Side-chain swaps in a nanobody against a Brassica DUF4219 protein

The surface that the nanobody covered on this Brassica DUF4219 domain-containing protein comprised an exposed, largely nonpolar strand bearing a glutamate, a proline-containing loop, and a second loop leading into a helix with a lysine.

Target: MPRLDSSNYGYWKVRMQAFISGLDEDCWSSIEAGWSPPVMLDDKKVEVLKPRDKWTAAEKKASSCNSKAKTAIYNAIDTSYFRFISQCASAQKAWKTLE

Starting nanobody: QVQLVESGGGLVQPGGSLRLSCAASGFSIDNVLAGWYRQAPGKQRELVARFDYGGKTRYADSVKGRFTISGDNAKNTVYLQMNSLKPEDTAVYYCNALGFSPGEDFLLDKYWGQGTQVTVSS

This is the structural model for those sequences.
């Protein structure tokens, strides 16, 4: 997998999309559709973050796919790009920031 | 250190428009689920709109098609555009944020502003 530099974004983008899709179609969906942590309602009808021990298998897979996509991006960029995206919670945001 | 400050409320006639602002400090709006709640006198606080990490939005049925939540990353501010306002929209509107990275001092499930009053009256 080539590393992103100032001259190869178009090539890198195509290769990265193919790589992430090859991991799992849901991992590319984390980039396209985005991912957010699951929420639940408290007893006052206010949204709170769902405790991890209450996540469904689908919610756990979505979170895992977001992490895999983010890791793939992080492993394919040099240090100068990493500082722009190291705080992103989602693979989609990391992807969009590199554009 | 973490702060949410709502503004833009006021008195408006039915059919009018307002834009609420929620200025965030101490964290980036890119890393939270931002949202707007409202509370009318004698009622429970209800979710009006939610803006997730990917820019997906959710709305209460009572405001769909009339209200739009959006964000401006450069200003670290979340907006609620309210069109076609009705007397039933009269409430204090609160900005809310969920979901921080681990290790942040402000890592709480929810943060609230102090609220801004919206009054829709003829």
């Amino acid at each position: 997998m080539p590393r992103l530099d100032s001259s190869n974004y178009g090539y890198w983008k195509v290769r990265m999309q193919a790589f992430i899709s090859g991991l799992d179609e849901d991992c590319w969906s984390s980039i396209e559709a985005g991912w957010s942590p699951p929420v639940m309602l408290d007893d006052k009808k206010v949204e709170v973050l769902k405790p991890r021990d209450k996540w469904t298998a689908a919610e756990k897979k979505a979170s895992s796919c977001n992490s895999k996509a983010k890791t793939a991006i992080y492993n394919a960029i040099d240090t100068s790009y990493f500082r722009f995206i190291s705080q992103c919670a989602s693979a989609q945001k990391a992807w969009k920031t590199l554009e | 250190q973490v702060q949410l400050v709502e503004s833009g409320g006021g008195l408006v006639q039915p059919g009018g428009s307002l834009r609420l602002s929620c200025a965030a400090s101490g964290f980036s709006i890119d890393n939270v689920l931002a949202g707007w709640y409202r509370q009318a006198p004698g009622k429970q606080r209800e979710l009006v709109a939610r803006f997730d990490y990917g820019g997906k939005t959710r709305y209460a049925d009572s405001v769909k098609g009339r209200f739009t939540i959006s964000g401006d990353n450069a200003k670290n501010t979340v907006y609620l555009q309210m069109n076609s306002l009705k007397p039933e929209d009269t409430a204090v509107y609160y900005c809310n944020a969920l979901g921080f990275s681990p290790g942040e001092d402000f890592l709480l499930d929810k943060y609230w502003g102090q609220g801004t009053q919206v009054t829709v009256s003829s």

All structures and binding outcomes here were computer predictions, and none was measured. Residues are numbered sequentially along each chain, without an antibody numbering scheme. Swaps always refer to the binder. Each design was built on and compared with the reference, the best design up to that point, which was initially the starting nanobody.

Design 1. G99->E/D109->A changed CDR3, where G99 had grazed target L49 and D109 had grazed target V48 and L49. The pair sharply reduced predicted binding, and no reliable pose emerged. A charge beside the nonpolar strand, or the loss of glycine's flexibility, may have unsettled the loop, although the two swaps could not be separated.

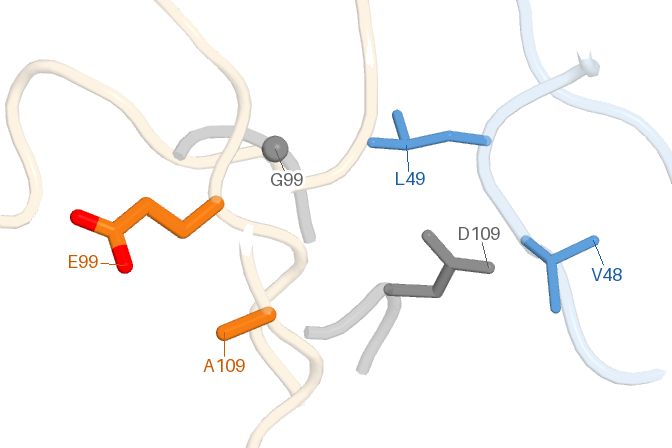
G99->E/D109->A is overlaid on the earlier pose near target V48 and L49, with old side chains gray, new ones orange and target residues blue. In every panel, a dashed line is a polar contact in that particular model; the description keeps to bonds found in a majority of the models.

Design 2. Y53->H/R58->K altered CDR2. Y53 had lain against target W35, S36, P37, A89 and S90, with a backbone hydrogen bond to S36, while R58 had formed a salt bridge with target E47. The result was a predicted loss of affinity. K58 kept the bridge and binder F100 gained contact with target P37, but H53 only skimmed tyrosine's former partners. The smaller, more polar ring plausibly packed less well.

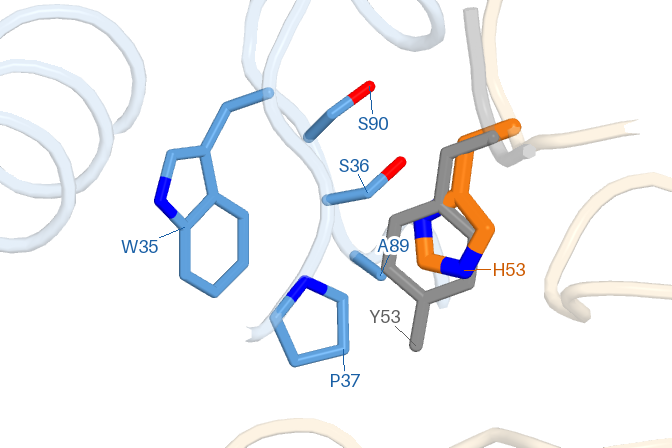
Y53->H is shown with target W35, S36, P37, A89 and S90.

Design 3. G99->D replaced only the glycine at the edge of target L49. Modelled binding weakened. D99 still just reached L49, and binder F100 and K110 gained contacts, but binder Y53 lost its packing on target W35, S36 and P37. Such distant changes suggested that a side chain here shifted how the whole nanobody sat.

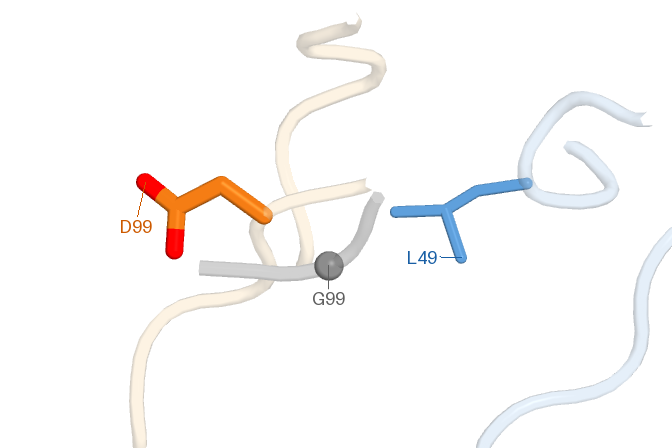
G99->D is shown beside target L49.

Design 4. S28->T/Y53->L paired a CDR1 serine that had no consistent target contact with the tyrosine spanning both target loops. These swaps made the nanobody bind better in the prediction, and this design became the reference. T28 lightly touched target K93. L53 kept the W35–P37 packing and backbone hydrogen bond but gave up target A89 and S90, while binder N31 settled against target C88 and A89. Leucine may have left CDR1 room to approach, though neither swap was tested alone.

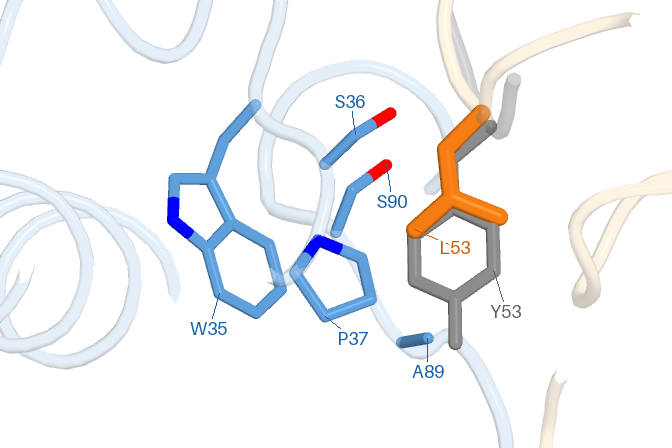
Y53->L is shown with target W35, S36, P37, A89 and S90.

Design 5. D52->S/G99->I changed a CDR2 aspartate that had rested on target S36, along with the glycine near target L49. The modelled variant appeared to be a far weaker binder. S52 scarcely reached S36, and I99 found no stable partner. Binder N31 lost its packing on target C88 and A89, and binder L98 lost target L49, despite a new salt bridge from binder D105 to target R52. A nonpolar residue at 99 thus brought no rescue in this pairing.

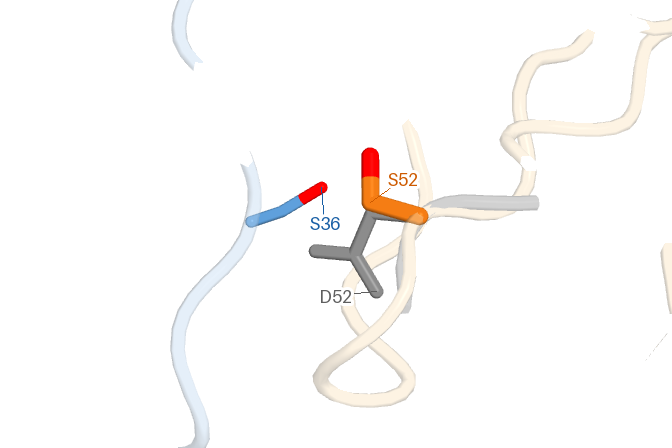
D52->S is shown beside target S36.

Design 6. D52->I/L53->Y replaced neighbors that had both contacted target S36, with L53 also covering W35 and P37. Carrying these swaps, the nanobody was expected to bind much more weakly, and it could not be placed with confidence. Tyrosine had been compatible with the starting pose, so suspicion fell mainly on isoleucine, which lacked aspartate's ability to stabilize a turn through hydrogen bonds.

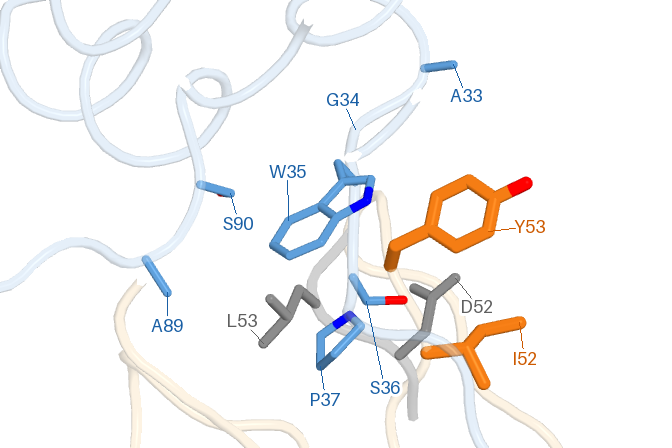
D52->I/L53->Y is shown with target A33–P37, A89 and S90.

Design 7. R58->S/L98->T removed a salt bridge to target E47 and a CDR3 leucine that had packed along target E47, V48 and L49. Predicted binding fell steeply, leaving no dependable pose. Losing charge pairing and hydrophobic cover together probably loosened the hold on the strand, with each swap's share unknown.

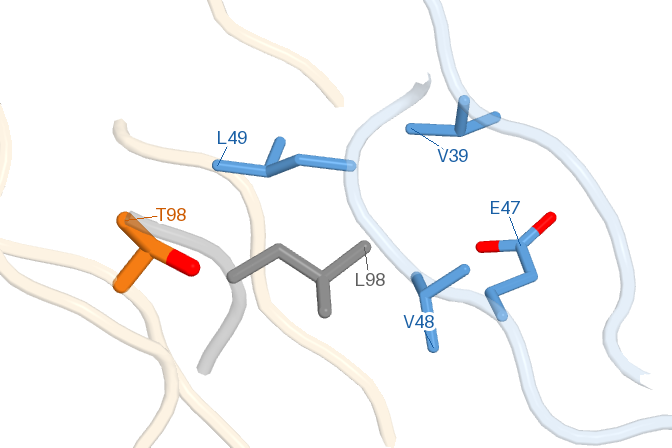
L98->T is overlaid on the earlier pose with target V39, E47, V48 and L49.

Design 8. L33->W enlarged the CDR1 leucine that had leaned on target P37. A large loss of affinity was computed, and the complex had no well-defined arrangement. Aromatic rings often pack well against proline, but tryptophan's broad fused rings may not have fitted this space.

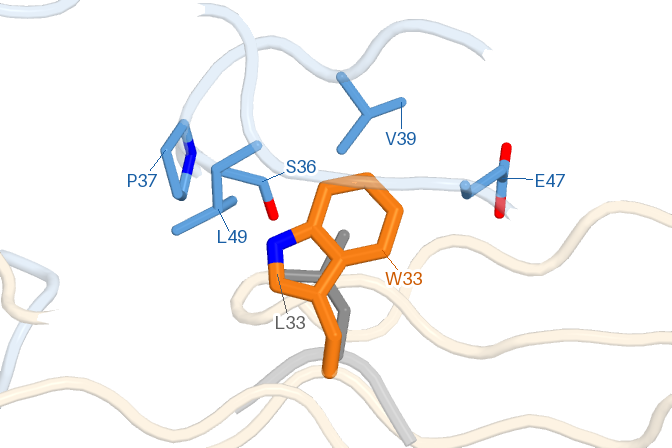
L33->W is shown with target S36, P37, V39, E47 and L49.

Design 9. L33->A trimmed the same P37-contacting leucine to a methyl group. Modelled binding strength dropped sharply. A33 of the binder made no lasting contact, and binder N31 lost its packing on target C88 and A89 and its hydrogen bond to the A89 backbone. Position 33 therefore seemed to need enough reach to meet the target and steady CDR1.

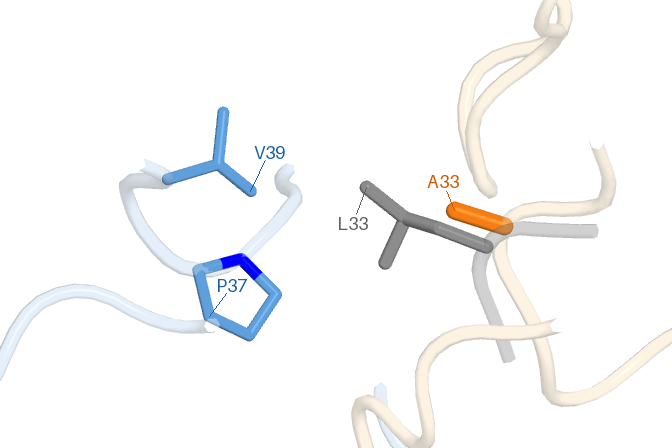
L33->A is shown with target P37 and V39.

Design 10. L53->I/L98->V changed the leucines on target W35–P37 and E47–L49, respectively. The prediction had this pair binding worse. I53 kept the backbone hydrogen bond but lost W35, and V98 lost E47. Contact with target S36 passed from binder D52 to binder L33. Both replacements branch close to the backbone, and they may have covered less of these surfaces.

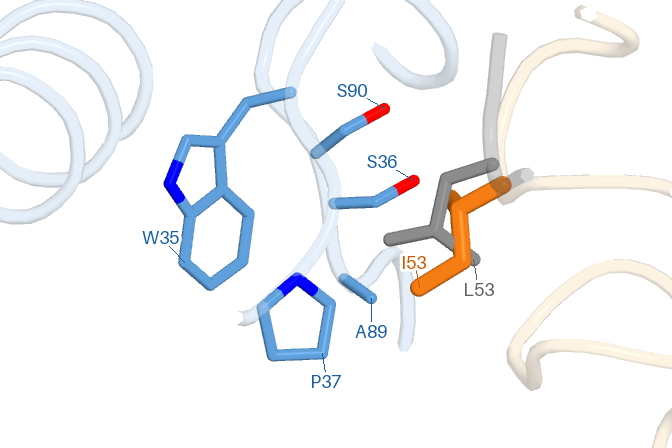
L53->I is shown with target W35, S36, P37, A89 and S90.

Design 11. In N31->T/K56->M, the asparagine had hydrogen-bonded to the backbone of target Q87 and A89 and packed against C88 and A89, whereas the CDR2 lysine had only brushed target A33. The variant looked like a weaker binder in the model. Neither new residue held a steady contact. Losing asparagine's amide was the likelier cause, since threonine is shorter and offers fewer hydrogen-bonding options.

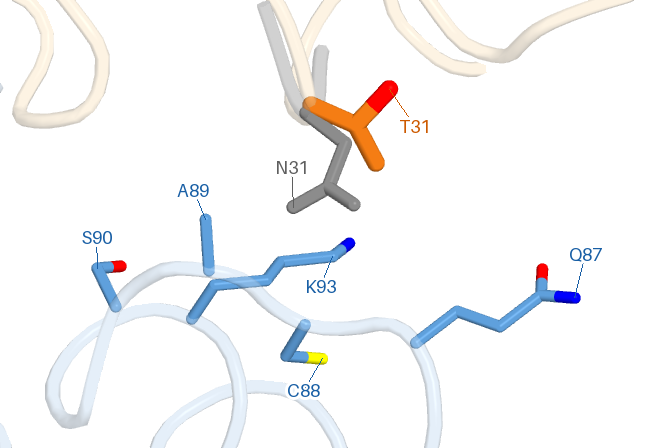
N31->T is shown with target Q87–S90 and K93.

Design 12. L98->I put an isomer in place of the leucine lying along target E47, V48 and L49. The nanobody was predicted to bind about as well as the reference, and the swap was not kept. I98 retained all three partners, suggesting that hydrophobic size mattered more here than branching.

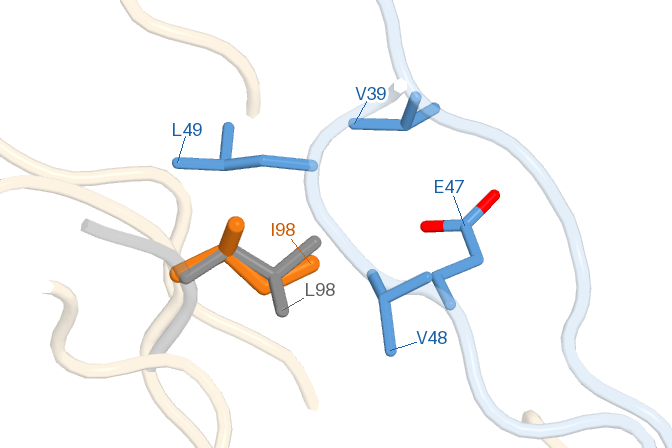
L98->I is shown with target V39, E47, V48 and L49.

Design 13. R50->K/D109->Y changed the other arginine paired with target E47, in CDR2, and the aspartate just touching target V48. Together they reduced predicted binding. K50 kept the salt bridge and packed against E47, but binder L98 lost that residue, and Y109 had no regular partner. Preserving the charge was not enough in this pair, and the contacts did not settle which swap was responsible.

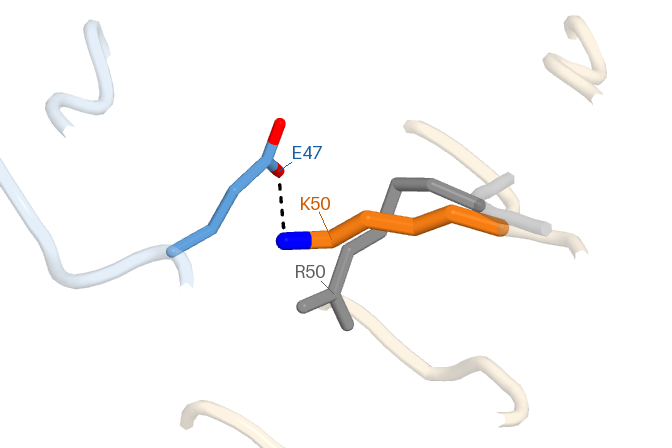
R50->K is shown with target E47.

Design 14. D52->S/G54->L altered the aspartate on target S36 and a CDR2 glycine that had grazed target S36 and Q92. Computed affinity suffered a large loss, with no trustworthy pose. Leucine may have crowded the target or strained the turn. Every design lacking D52 had fared badly, though each carried a second swap.

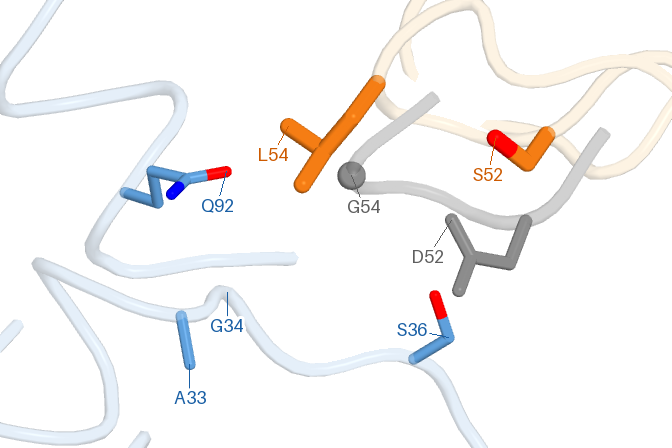
D52->S/G54->L is shown with target A33, G34, S36 and Q92.

Design 15. D30->Q/L53->Y changed a CDR1 aspartate that had packed and formed a salt bridge with target K93, plus the leucine on target W35–P37. Expected binding strength declined. Q30 only skimmed target Q87 and K93, while Y53 regained target A89 and S90. Neutralizing the aspartate probably contributed, but restoring tyrosine might also have undone part of the gain in design 4.

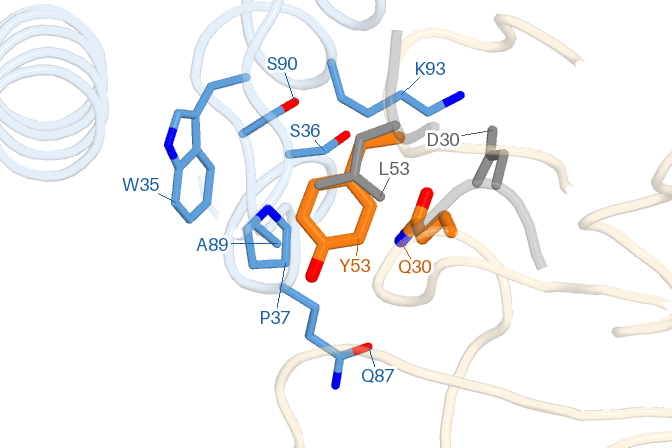
D30->Q/L53->Y is shown with target W35–P37, Q87, A89, S90 and K93.

Design 16. L33->Y placed a phenol ring where leucine had met target P37. This swap improved predicted binding and was carried forward. Y33 packed against target S36, P37 and V39 and hydrogen-bonded to the P37 backbone, although binder L53 lost target W35. Tyrosine apparently offered the reach that alanine lacked, in a narrower shape than tryptophan, with a hydroxyl suited to the exposed backbone.

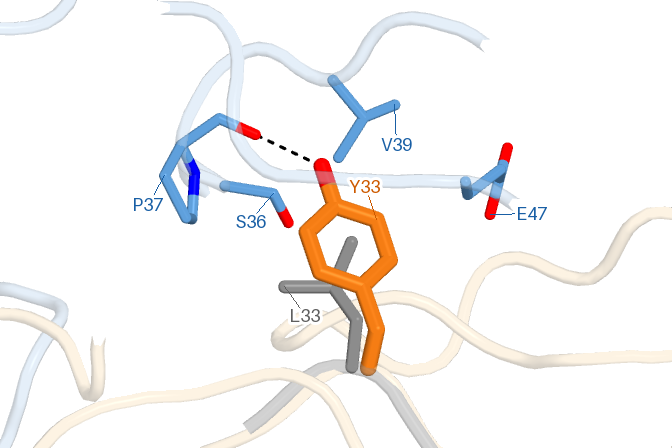
L33->Y is shown with target S36, P37, V39 and E47.

Design 16 was the best overall, carrying S28->T/L33->Y/Y53->L. It was predicted to bind far better than the starting nanobody, with moderate confidence in the modelled interface.

Final nanobody: QVQLVESGGGLVQPGGSLRLSCAASGFTIDNVYAGWYRQAPGKQRELVARFDLGGKTRYADSVKGRFTISGDNAKNTVYLQMNSLKPEDTAVYYCNALGFSPGEDFLLDKYWGQGTQVTVSS

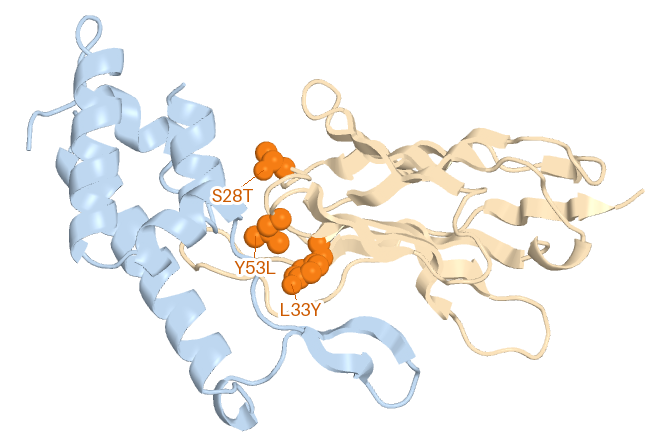
The final complex shows the target in pale blue and the binder in pale orange, with side chains that differ from the start as orange spheres.

At the target's S36–V39 stretch, the predictions favored tyrosine at binder position 33, supported by D52 and L53. At the second loop and helix, they favored an amide at binder 31 for the target's Q87 and A89 backbone, and an acid at binder 30 for target K93, to which binder T28 also hydrogen-bonded in the final model. Along the strand, they favored binder R50 and R58 paired with target E47, and leucine or isoleucine at binder 98 against target E47–L49. Framework Y37 and W112 covered target V46, and binder K110 met target V48, though these three were never varied.

The clearest swaps to avoid were alanine or tryptophan at binder 33 and aspartate at binder 99. On the weaker evidence of paired swaps, the predictions also discouraged other replacements of G99, any change to D52 or G54, smaller residues at 98, and removal of the charges facing target E47 and K93.